# Mutating a nanobody against a hemerythrin-like protein

The target was a hemerythrin-like domain-containing protein from Betaproteobacteria.

Target sequence: MSQAMKKLVLQHLECDEQLNRCEAALHKGDMAAAARNFALFSQQLDAHFAVEEERLFPALEKATGMFHGPTVVMRAEHAEIRNLRDEARAAISEDAAGQALAILDTLNVLIQQHNIKEENILYPMCGGSIPELETVLGMNAGSTCCGACSCS

Starting nanobody, numbered sequentially along the chain: QVQLVESGGGSVQAGGSLRLSCAASGNTGSIEGVGWFRQGPGKEREGVASIATATGSTYYTDSVKGRFTISQDNAKNTIYLQMNSLKPEDTAMYFCAGFALGRDSGGFEYFKFYWGRGTQVTVSS

Co-folded model of the target and the binder:
């Protein structure tokens, strides 16, 4: 698996951890902590999906010519996950911890099934099909490091 | 198992037309999208056009847009590529490929791709 794809897998793990923290807070009835952790999860989910939808999927489609292949399924699942995310946010904002936990159970299943297809099939396809993946995904951090002069 | 068989290739003068066919057999109900690809002499394979089988939505690469039309005949399980205003640059082996969503014994989904053997298109100046 390419270095760029490993970074996307790390983002999956980070989203999982944030969602786990939200779930733990809901079990304790700590709705303020639940809302904070869900906001972090939601922000990271959106950033991750944006990289995929705006950069990765179009690059795979162009490199393979498969505009009506795996990326159609992935985009549809992103939409479904976003819908459940919005429902969970609403339940948390209404202090409905039990309802939020039920929605999170479904959301976790969808995310895990989605991530398995990406990690085991889609990301390997991207690594084998797309040249210069880090450039395509905007992951060439610090290319202007000399200009920043503060790089660690 | 799905089989894809291309036909309709041949030689034609520049400005001419050809219609390629991609006949699908086997478990064709699982096919979600079909694409046409081509590989010219000394070049890498490139995508040309594709169609979503459920919706009929289409895509074309810029070099063929307005000249090529992809279509489907569900009764015959066949996808067509109508190629008009052909140019010598369109000379290539043309391949049909299908995409399907499969499910393993544990219920997990996976992507499956099927490729035809290709049909030659030669456009002379």
């Amino acid at each position: 698996m390419s270095q760029a794809m490993k970074k996307l897998v790390l983002q999956h793990l980070e989203c999982d951890e944030q969602l786990n923290r939200c779930e733990a807070a809901l079990h304790k009835g700590d709705m303020a902590a639940a809302a904070r952790n869900f906001a972090l999860f939601s922000q990271q989910l959106d950033a991750h999906f944006a990289v995929e939808e705006e950069r990765l999927f179009p690059a795979l489609e162009k490199a393979t010519g498969m505009f009506h292949g795996p990326t159609v399924v992935m985009r549809a699942e992103h939409a479904e996950i976003r819908n459940l995310r919005d429902e969970a946010r609403a339940a948390i904002s209404e202090d409905a911890a039990g309802q939020a936990l039920a929605i999170l159970d479904t959301l976790n299943v969808l995310i895990q099934q989605h991530n398995i297809k990406e990690e085991n099939i889609l990301y390997p396809m991207c690594g084998g099909s797309i040249p210069e993946l880090e450039t395509v995904l905007g992951m060439n951090a610090g290319s202007t490091c000399c200009g920043a002069c503060s790089c660690s | 198992q799905v089989q894809l068989v291309e036909s309709g290739g041949g030689s034609v003068q520049a400005g001419g037309s050809l219609r390629l066919s991609c006949a699908a057999s086997g478990n064709t109900g699982s096919i979600e999208g079909v694409g046409w690809f081509r590989q010219g002499p000394g070049k890498e394979r490139e995508g040309v056009a594709s169609i979503a089988t459920a919706t009929g939505s289409t895509y074309y690469t810029d070099s063929v847009k307005g000249r090529f039309t992809i279509s489907q005949d569900n009764a015959k399980n066949t996808i067509y590529l109508q190629m008009n205003s052909l140019k010598p640059e369109d000379t290539a082996m043309y391949f049909c490929a299908g995409f399907a969503l499969g499910r393993d014994s544990g219920g997990f989904e996976y992507f499956k791709f099927y490729w035809g053997r290709g049909t030659q298109v030669t456009v002379s100046s």

All structures and binding outcomes here were computed predictions, not measurements.

## 1. Binder positions 33 and 54

The first design mutated glycine 33 to serine in CDR1 and alanine 54 to serine in CDR2. Gly33 had only grazed the target's His68, and Ala54 had no lasting contact.

This variant was predicted to bind more tightly than the starting nanobody and became the running best. Ser33 lay against His68 and hydrogen-bonded to its backbone, Ser54 stayed free, and the binder's Phe111 lost touch with target Leu122. The added hydrogen bond was the likeliest benefit, although neither mutation was tried alone.

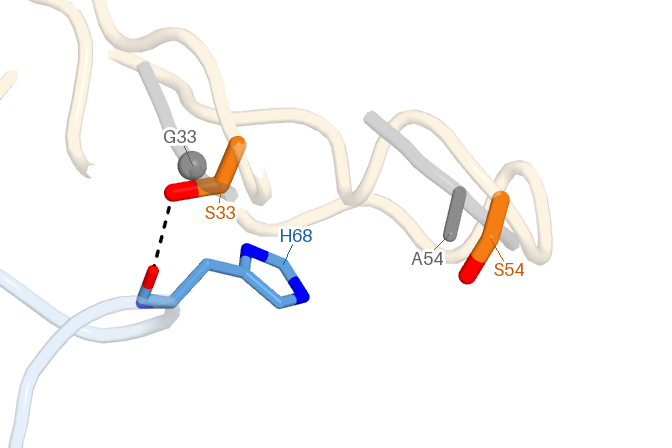
Glycine 33 to serine and alanine 54 to serine with target His68, showing old side chains in gray, new ones in orange and target residues in blue. These views use one predicted model apiece and draw its polar contacts as dashes; only those that persist from model to model count as bonds in the text.

## 2. Binder positions 32, 55, 57 and 112

This design combined glutamate 32 to leucine in CDR1, threonine 55 to aspartate and serine 57 to aspartate in CDR2, and lysine 112 to tyrosine in CDR3. Only Ser57 had held a steady contact, a hydrogen bond to target His68.

The mutations were predicted to leave complex formation about the same and were not kept. Asp57 preserved the hydrogen bond, suggesting that either side chain could supply a suitable oxygen. Leu32 brushed target Val73, while the binder's Leu101 lost its contact there.

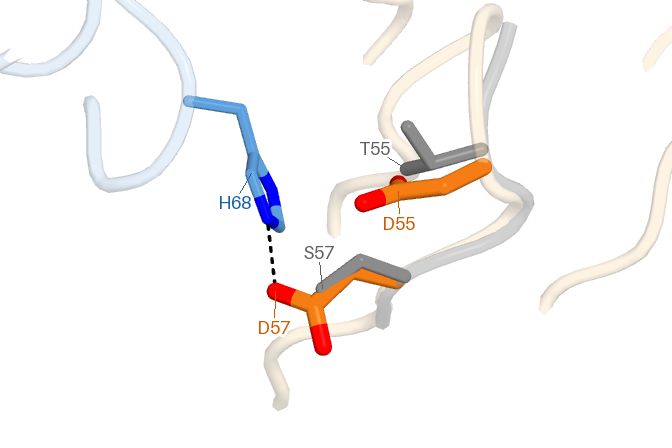
Serine 57 to aspartate and threonine 55 to aspartate, with target His68.

## 3. Binder positions 33 and 111

Next came serine 33 to glutamate and, in CDR3, phenylalanine 111 to serine. Ser33 had bonded to the target's His68 backbone, and Phe111 had rested against target Pro70, Val73, Met74, Lys117 and Ile121.

Predicted binding was far worse, and the running best stood. No reliable arrangement of the complex emerged. Serine probably left a largely hydrophobic patch uncovered, though glutamate could also have crowded His68.

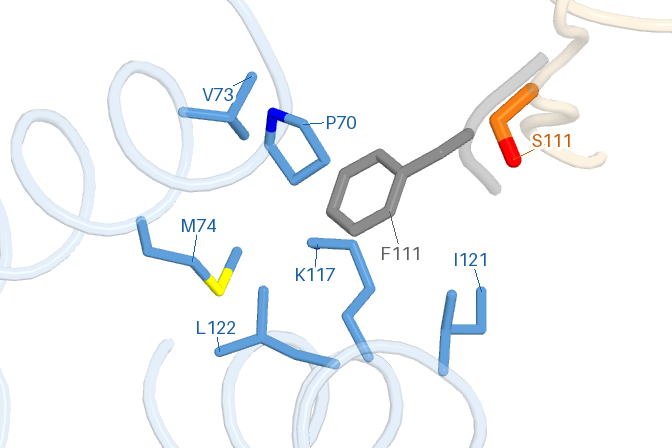
Phenylalanine 111 to serine, overlaid on the earlier pose, with target Pro70, Val73, Met74, Lys117, Ile121 and Leu122.

## 4. Binder positions 109 and 110

Two CDR3 neighbors changed, glutamate 109 to glutamine and tyrosine 110 to valine. Glu109 had formed a salt bridge with target Lys117 while sitting near the like charge of target Glu77. Tyr110 had skimmed target Ile121.

With these mutations applied, modeled binding persisted roughly unchanged, and neither was retained. Gln109 lay against Lys117 and hydrogen-bonded to it, and Val110 settled onto Ile121. Removing the charge may have traded away an attraction and a repulsion of similar worth.

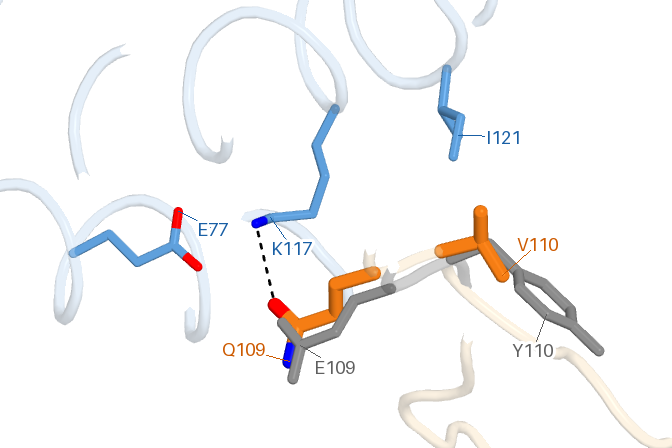
Glutamate 109 to glutamine and tyrosine 110 to valine, with target Glu77, Lys117 and Ile121.

## 5. Binder positions 50, 52, 59 and 99

The mutations were serine 50 to phenylalanine, alanine 52 to tyrosine and tyrosine 59 to histidine in CDR2, plus phenylalanine 99 to leucine in CDR3. Ser50 had hydrogen-bonded to target His68, which Ala52 also touched. Tyr59 had met target Phe67, and Phe99 had covered target Gly69, Pro70 and Val73.

The design came out far behind the running best in the prediction and was dropped. Its placement on the target was uncertain. Two large rings may have filled the space His68 needed, but the other mutations could have contributed.

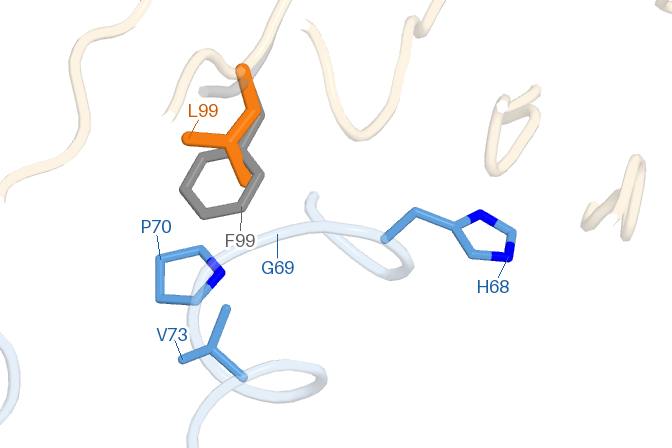
Phenylalanine 99 to leucine, overlaid on the earlier pose, with target His68, Gly69, Pro70 and Val73.

## 6. Binder positions 59 and 111

This design changed tyrosine 59 to methionine and phenylalanine 111 to lysine. The old rings had contacted the target's Phe67 and the patch around its Met74, respectively.

The variant was predicted to bind far less tightly than the running best and was set aside, with no dependable structure to inspect. Burying a charged amine in a mostly nonpolar patch is costly, which made Lys111 the stronger suspect.

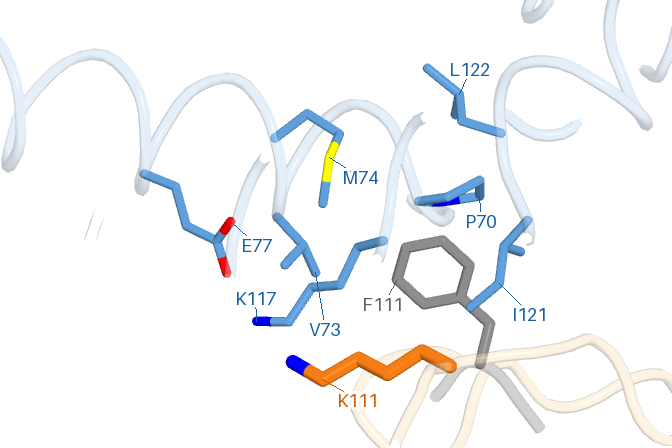
Phenylalanine 111 to lysine, with target Pro70, Val73, Met74, Glu77, Lys117, Ile121 and Leu122.

## 7. Binder positions 33 and 113

Serine 33 to alanine was paired with phenylalanine 113 to leucine in CDR3. Ser33 had hydrogen-bonded to target His68, and Phe113 had leaned on target Met66 and Pro70.

The pair was predicted to strongly disfavor complex formation and was discarded. The binder could not be placed with confidence. Alanine lacks serine's hydroxyl and leucine lacks a broad, flat ring, so either loss might have mattered.

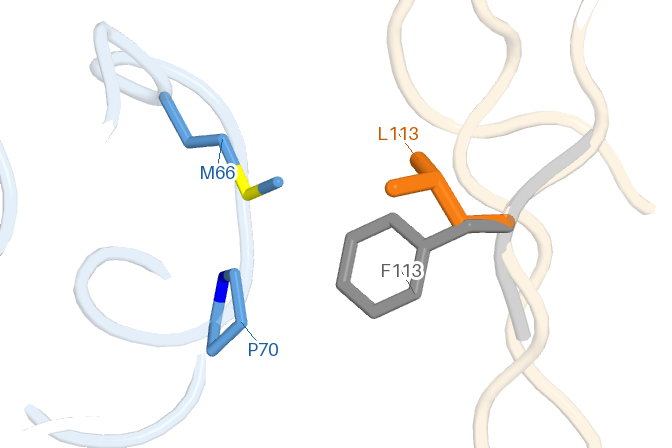
Phenylalanine 113 to leucine, overlaid on the earlier pose, with target Met66 and Pro70.

## 8. Binder positions 34 and 113

Phenylalanine 113 to leucine appeared again, now with valine 34 to threonine in CDR1. Phe113 had touched target Met66 and Pro70, whereas Val34 had no regular partner on the target.

This variant probably bound far worse, according to the prediction, and was not kept. Its binding geometry was unresolved. The shared mutation pointed toward a need for a ring at 113, although threonine could have disturbed the nanobody's own packing.

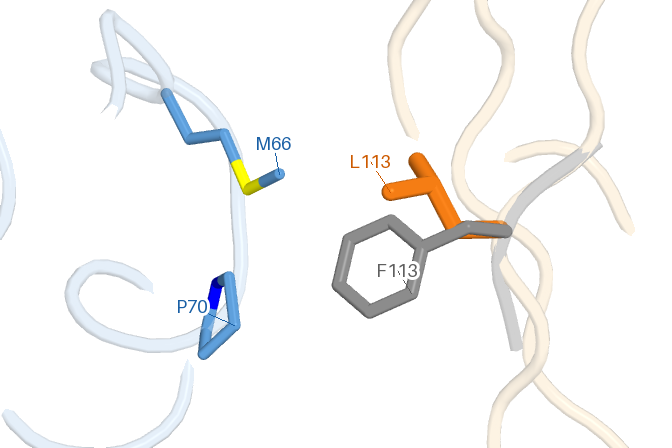
Phenylalanine 113 to leucine in this design, superimposed on the earlier pose beside target Met66 and Pro70.

## 9. Binder positions 33 and 99

Here the mutations were serine 33 to lysine and phenylalanine 99 to aspartate. Ser33 had held target His68, and Phe99 had spanned the adjoining Gly69, Pro70 and Val73.

With both applied, binding was expected to weaken sharply, so the running best remained. No trustworthy pose was found. Both new charges would plausibly have had to shed water against a stretch of target offering little compensation.

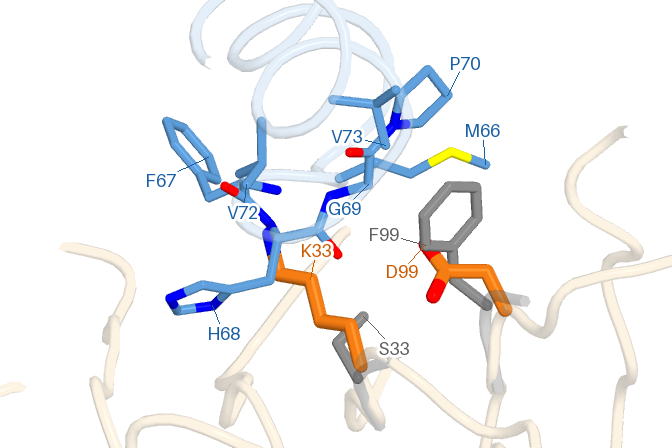
Phenylalanine 99 to aspartate and serine 33 to lysine, overlaid on the earlier pose, with target Met66 through Pro70, Val72 and Val73.

## 10. Binder positions 59, 99, 109 and 111

This design mutated tyrosine 59 to phenylalanine, phenylalanine 99 to threonine, glutamate 109 to glutamine and phenylalanine 111 to leucine. Tyr59 had touched target Phe67, Glu109 had paired with target Lys117, and both phenylalanines had shared target Pro70 and Val73.

The computed result fell far behind the running best, without a convincing complex, and the design was dropped. Since Gln109 had been tolerated in design 4 and Phe59 kept a ring, shrinking positions 99 and 111 seemed the likelier cause.

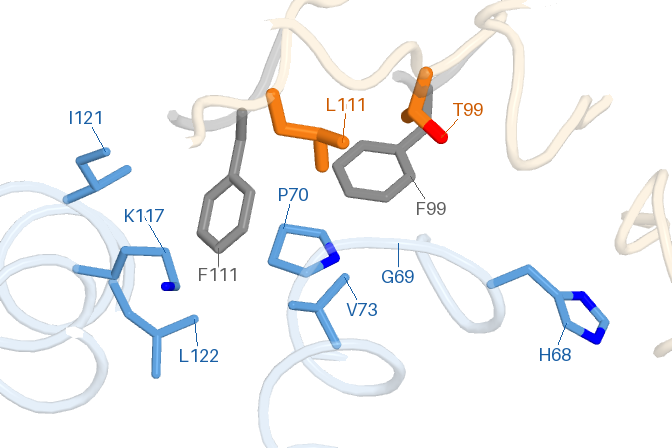
Phenylalanine 111 to leucine and phenylalanine 99 to threonine, overlaid on the earlier pose, with target residues including Gly69, Pro70, Val73, Lys117 and Ile121.

## 11. Binder positions 33 and 109

Serine 33 to tryptophan came with glutamate 109 to threonine. The old residues had supplied a hydrogen bond to target His68 and a salt bridge to target Lys117, respectively.

The variant was predicted to bind less tightly than the running best and was not carried forward. The binder shifted, with Trp33 against target Met66 and His68, and Thr109 making a hydrogen bond to target Glu77 and a backbone hydrogen bond to Lys117. The binder's Ser50 left His68 for the backbone of target Gly65. Tryptophan's bulk may have forced a poorer fit despite these new contacts.

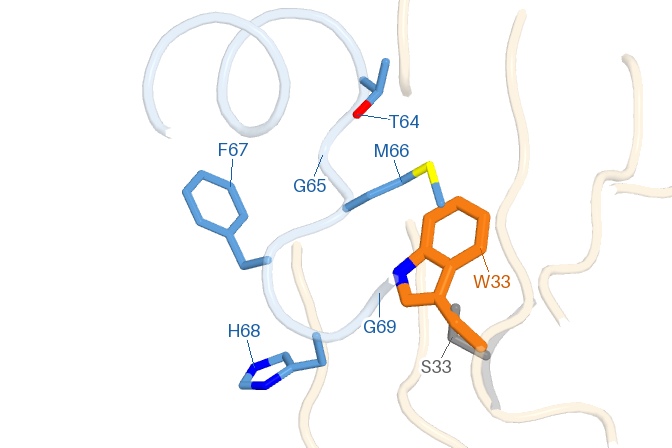
Serine 33 to tryptophan, with the old binder overlaid on the new pose and target Thr64 through Gly69.

## 12. Binder positions 57, 110, 111 and 113

The mutations were serine 57 to glutamine, tyrosine 110 to valine, phenylalanine 111 to arginine and phenylalanine 113 to isoleucine. Ser57 had bonded to target His68, and Tyr110 had brushed target Ile121. Phe111 had covered the target's Met74 patch, and Phe113 its Met66 and Pro70.

Together they were predicted to heavily disfavor complex formation, and none was kept. New contacts could not be assigned reliably. Val110 had been tolerated earlier, and losing both phenylalanines offered the most plausible explanation.

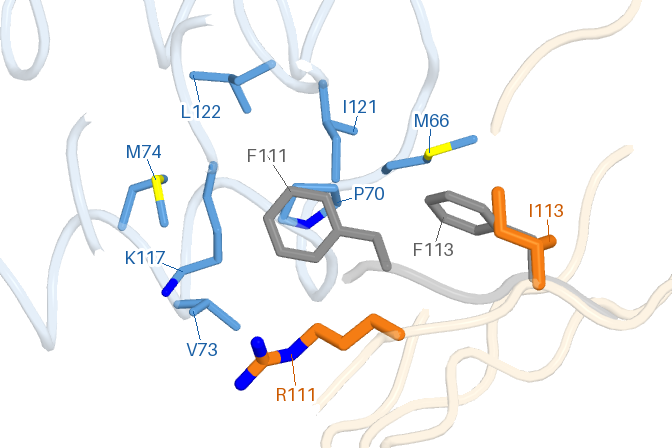
Phenylalanine 111 to arginine and phenylalanine 113 to isoleucine, overlaid on the earlier pose, with target residues including Met66, Pro70, Met74 and Ile121.

## 13. Binder positions 99 and 108

This design changed phenylalanine 99 to arginine and phenylalanine 108 to tyrosine, both in CDR3. Phe99 had lain over target Gly69, Pro70 and Val73, and Phe108 against target Ile116.

Modeled binding was far worse, with no well-defined pose, and the design was discarded. Tyrosine added only a hydroxyl, so the charged arginine facing a nonpolar surface was probably the larger problem.

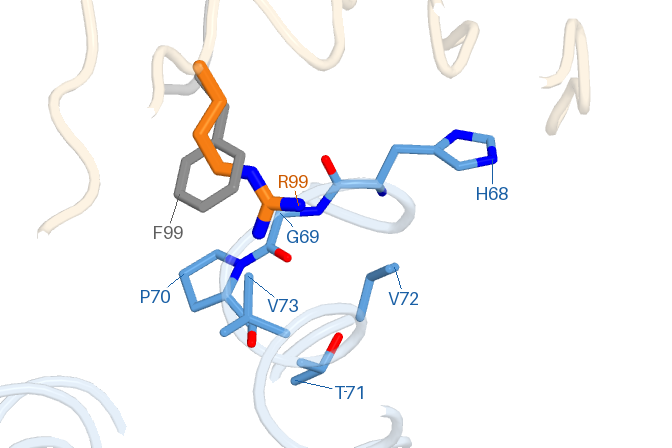
Phenylalanine 99 to arginine, overlaid on the earlier pose, with target His68 through Val73.

## 14. Binder positions 51, 52, 59 and 113

Isoleucine 51 to arginine, alanine 52 to serine and tyrosine 59 to arginine in CDR2 joined phenylalanine 113 to tyrosine. Ile51 had grazed target His68, and Ala52 had rested on it. Tyr59 had contacted target Phe67, and Phe113 target Met66 and Pro70.

With these mutations applied, binding was predicted to strengthen, and the design became the running best. Arg59 formed a salt bridge with target Glu61 while lying along Phe67 and His68. Arg51 and Ser52 touched His68 lightly, and Tyr113 retained Met66 but not Pro70. In the binder's framework, Gly47 gained a backbone-to-backbone hydrogen bond with target Thr64, and Thr61 reached Phe67. Arg59 plausibly helped by adding a charge pair without giving up packing, though its effect was not isolated.

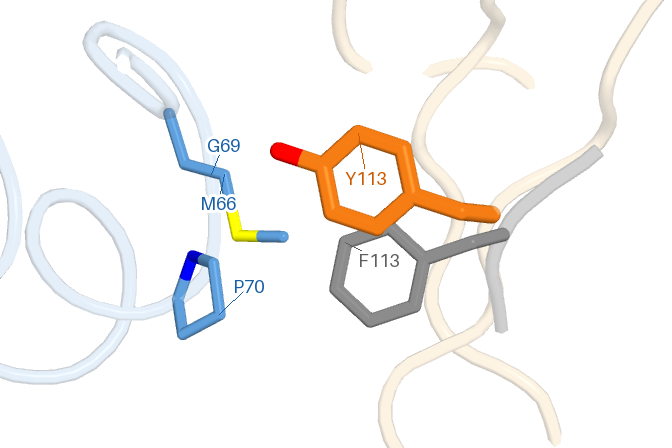
Phenylalanine 113 to tyrosine, with target Met66, Gly69 and Pro70.

## 15. Binder positions 32 and 55

Glutamate 32 to leucine and threonine 55 to aspartate returned on the new running best. Neither old residue had engaged the target consistently.

The design came out ahead in the prediction and became the running best. Leu32 only brushed target Val73 and Asp55 made no steady contact, so the contacts did not explain the gain. In design 2, the accompanying mutations or the different background may have masked a benefit.

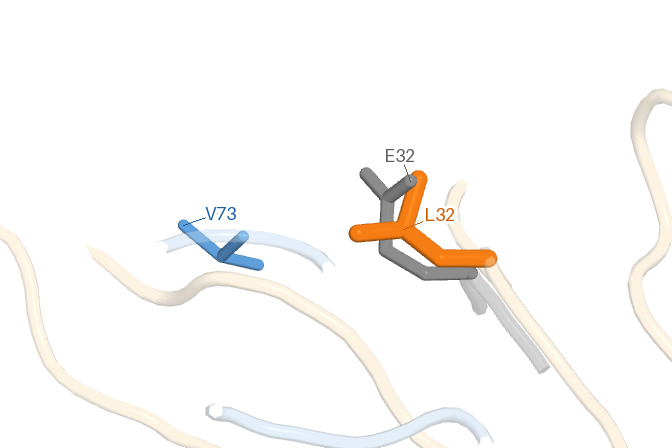
Glutamate 32 to leucine, with target Val73.

## 16. Binder positions 111 and 113

This design mutated phenylalanine 111 to tryptophan and tyrosine 113 to methionine. Phe111 had contacted target Pro70, Val73, Met74, Lys117 and Ile121, and Tyr113 had rested on target Met66.

The variant was predicted to bind far less tightly than the running best and was not kept. Trp111 retained the old partners except Val73, Met113 still met Met66, and the binder's Thr61 lost target Phe67. These modest changes did not fully explain so large a drop. An oversized ring at 111 or a missing ring at 113 could have contributed.

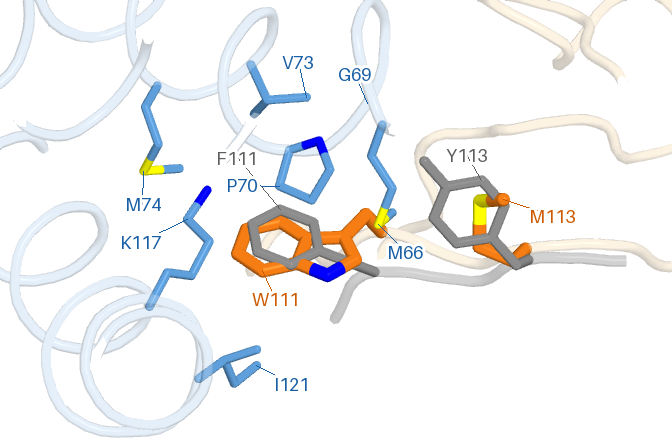
Phenylalanine 111 to tryptophan and tyrosine 113 to methionine, with target Met66, Gly69, Pro70, Val73, Met74, Lys117 and Ile121.

## What the predictions favored

Design 15 was the overall best, with far better predicted binding than the start. It carried Leu32, Ser33, Arg51, Ser52, Ser54, Asp55, Arg59 and Tyr113, and its interface was modeled with confidence.

Final sequence: QVQLVESGGGSVQAGGSLRLSCAASGNTGSILSVGWFRQGPGKEREGVASRSTSDGSTRYTDSVKGRFTISQDNAKNTIYLQMNSLKPEDTAMYFCAGFALGRDSGGFEYFKYYWGRGTQVTVSS

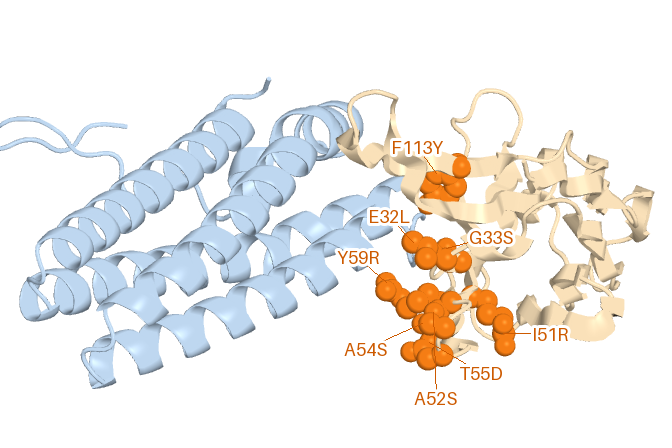
The whole final complex, with the target in pale blue, the binder in pale orange and side chains that differ from the start as orange spheres.

The predictions favored aromatic CDR3 side chains on the target's nonpolar surface: Phe99 and Phe111 around target Pro70 and Val73, Phe108 against target Ile116, and phenylalanine or tyrosine at 113 against target Met66. Around target His68 they favored small polar residues, with the binder's Ser33, Ser50 and Ser57 supplying hydrogen bonds and Ser52 fitting alongside. The best design also paired Arg59 with target Glu61 and Glu109 with target Lys117, although neutral glutamine appeared acceptable at 109.

The changes to avoid, as inferred from mutations made in combination, were smaller or charged side chains at binder positions 99 and 111, possibly tryptophan at 111, nonaromatic residues at 113, and bulk at 33, 50 or 52, where the target's His68 appeared to need room.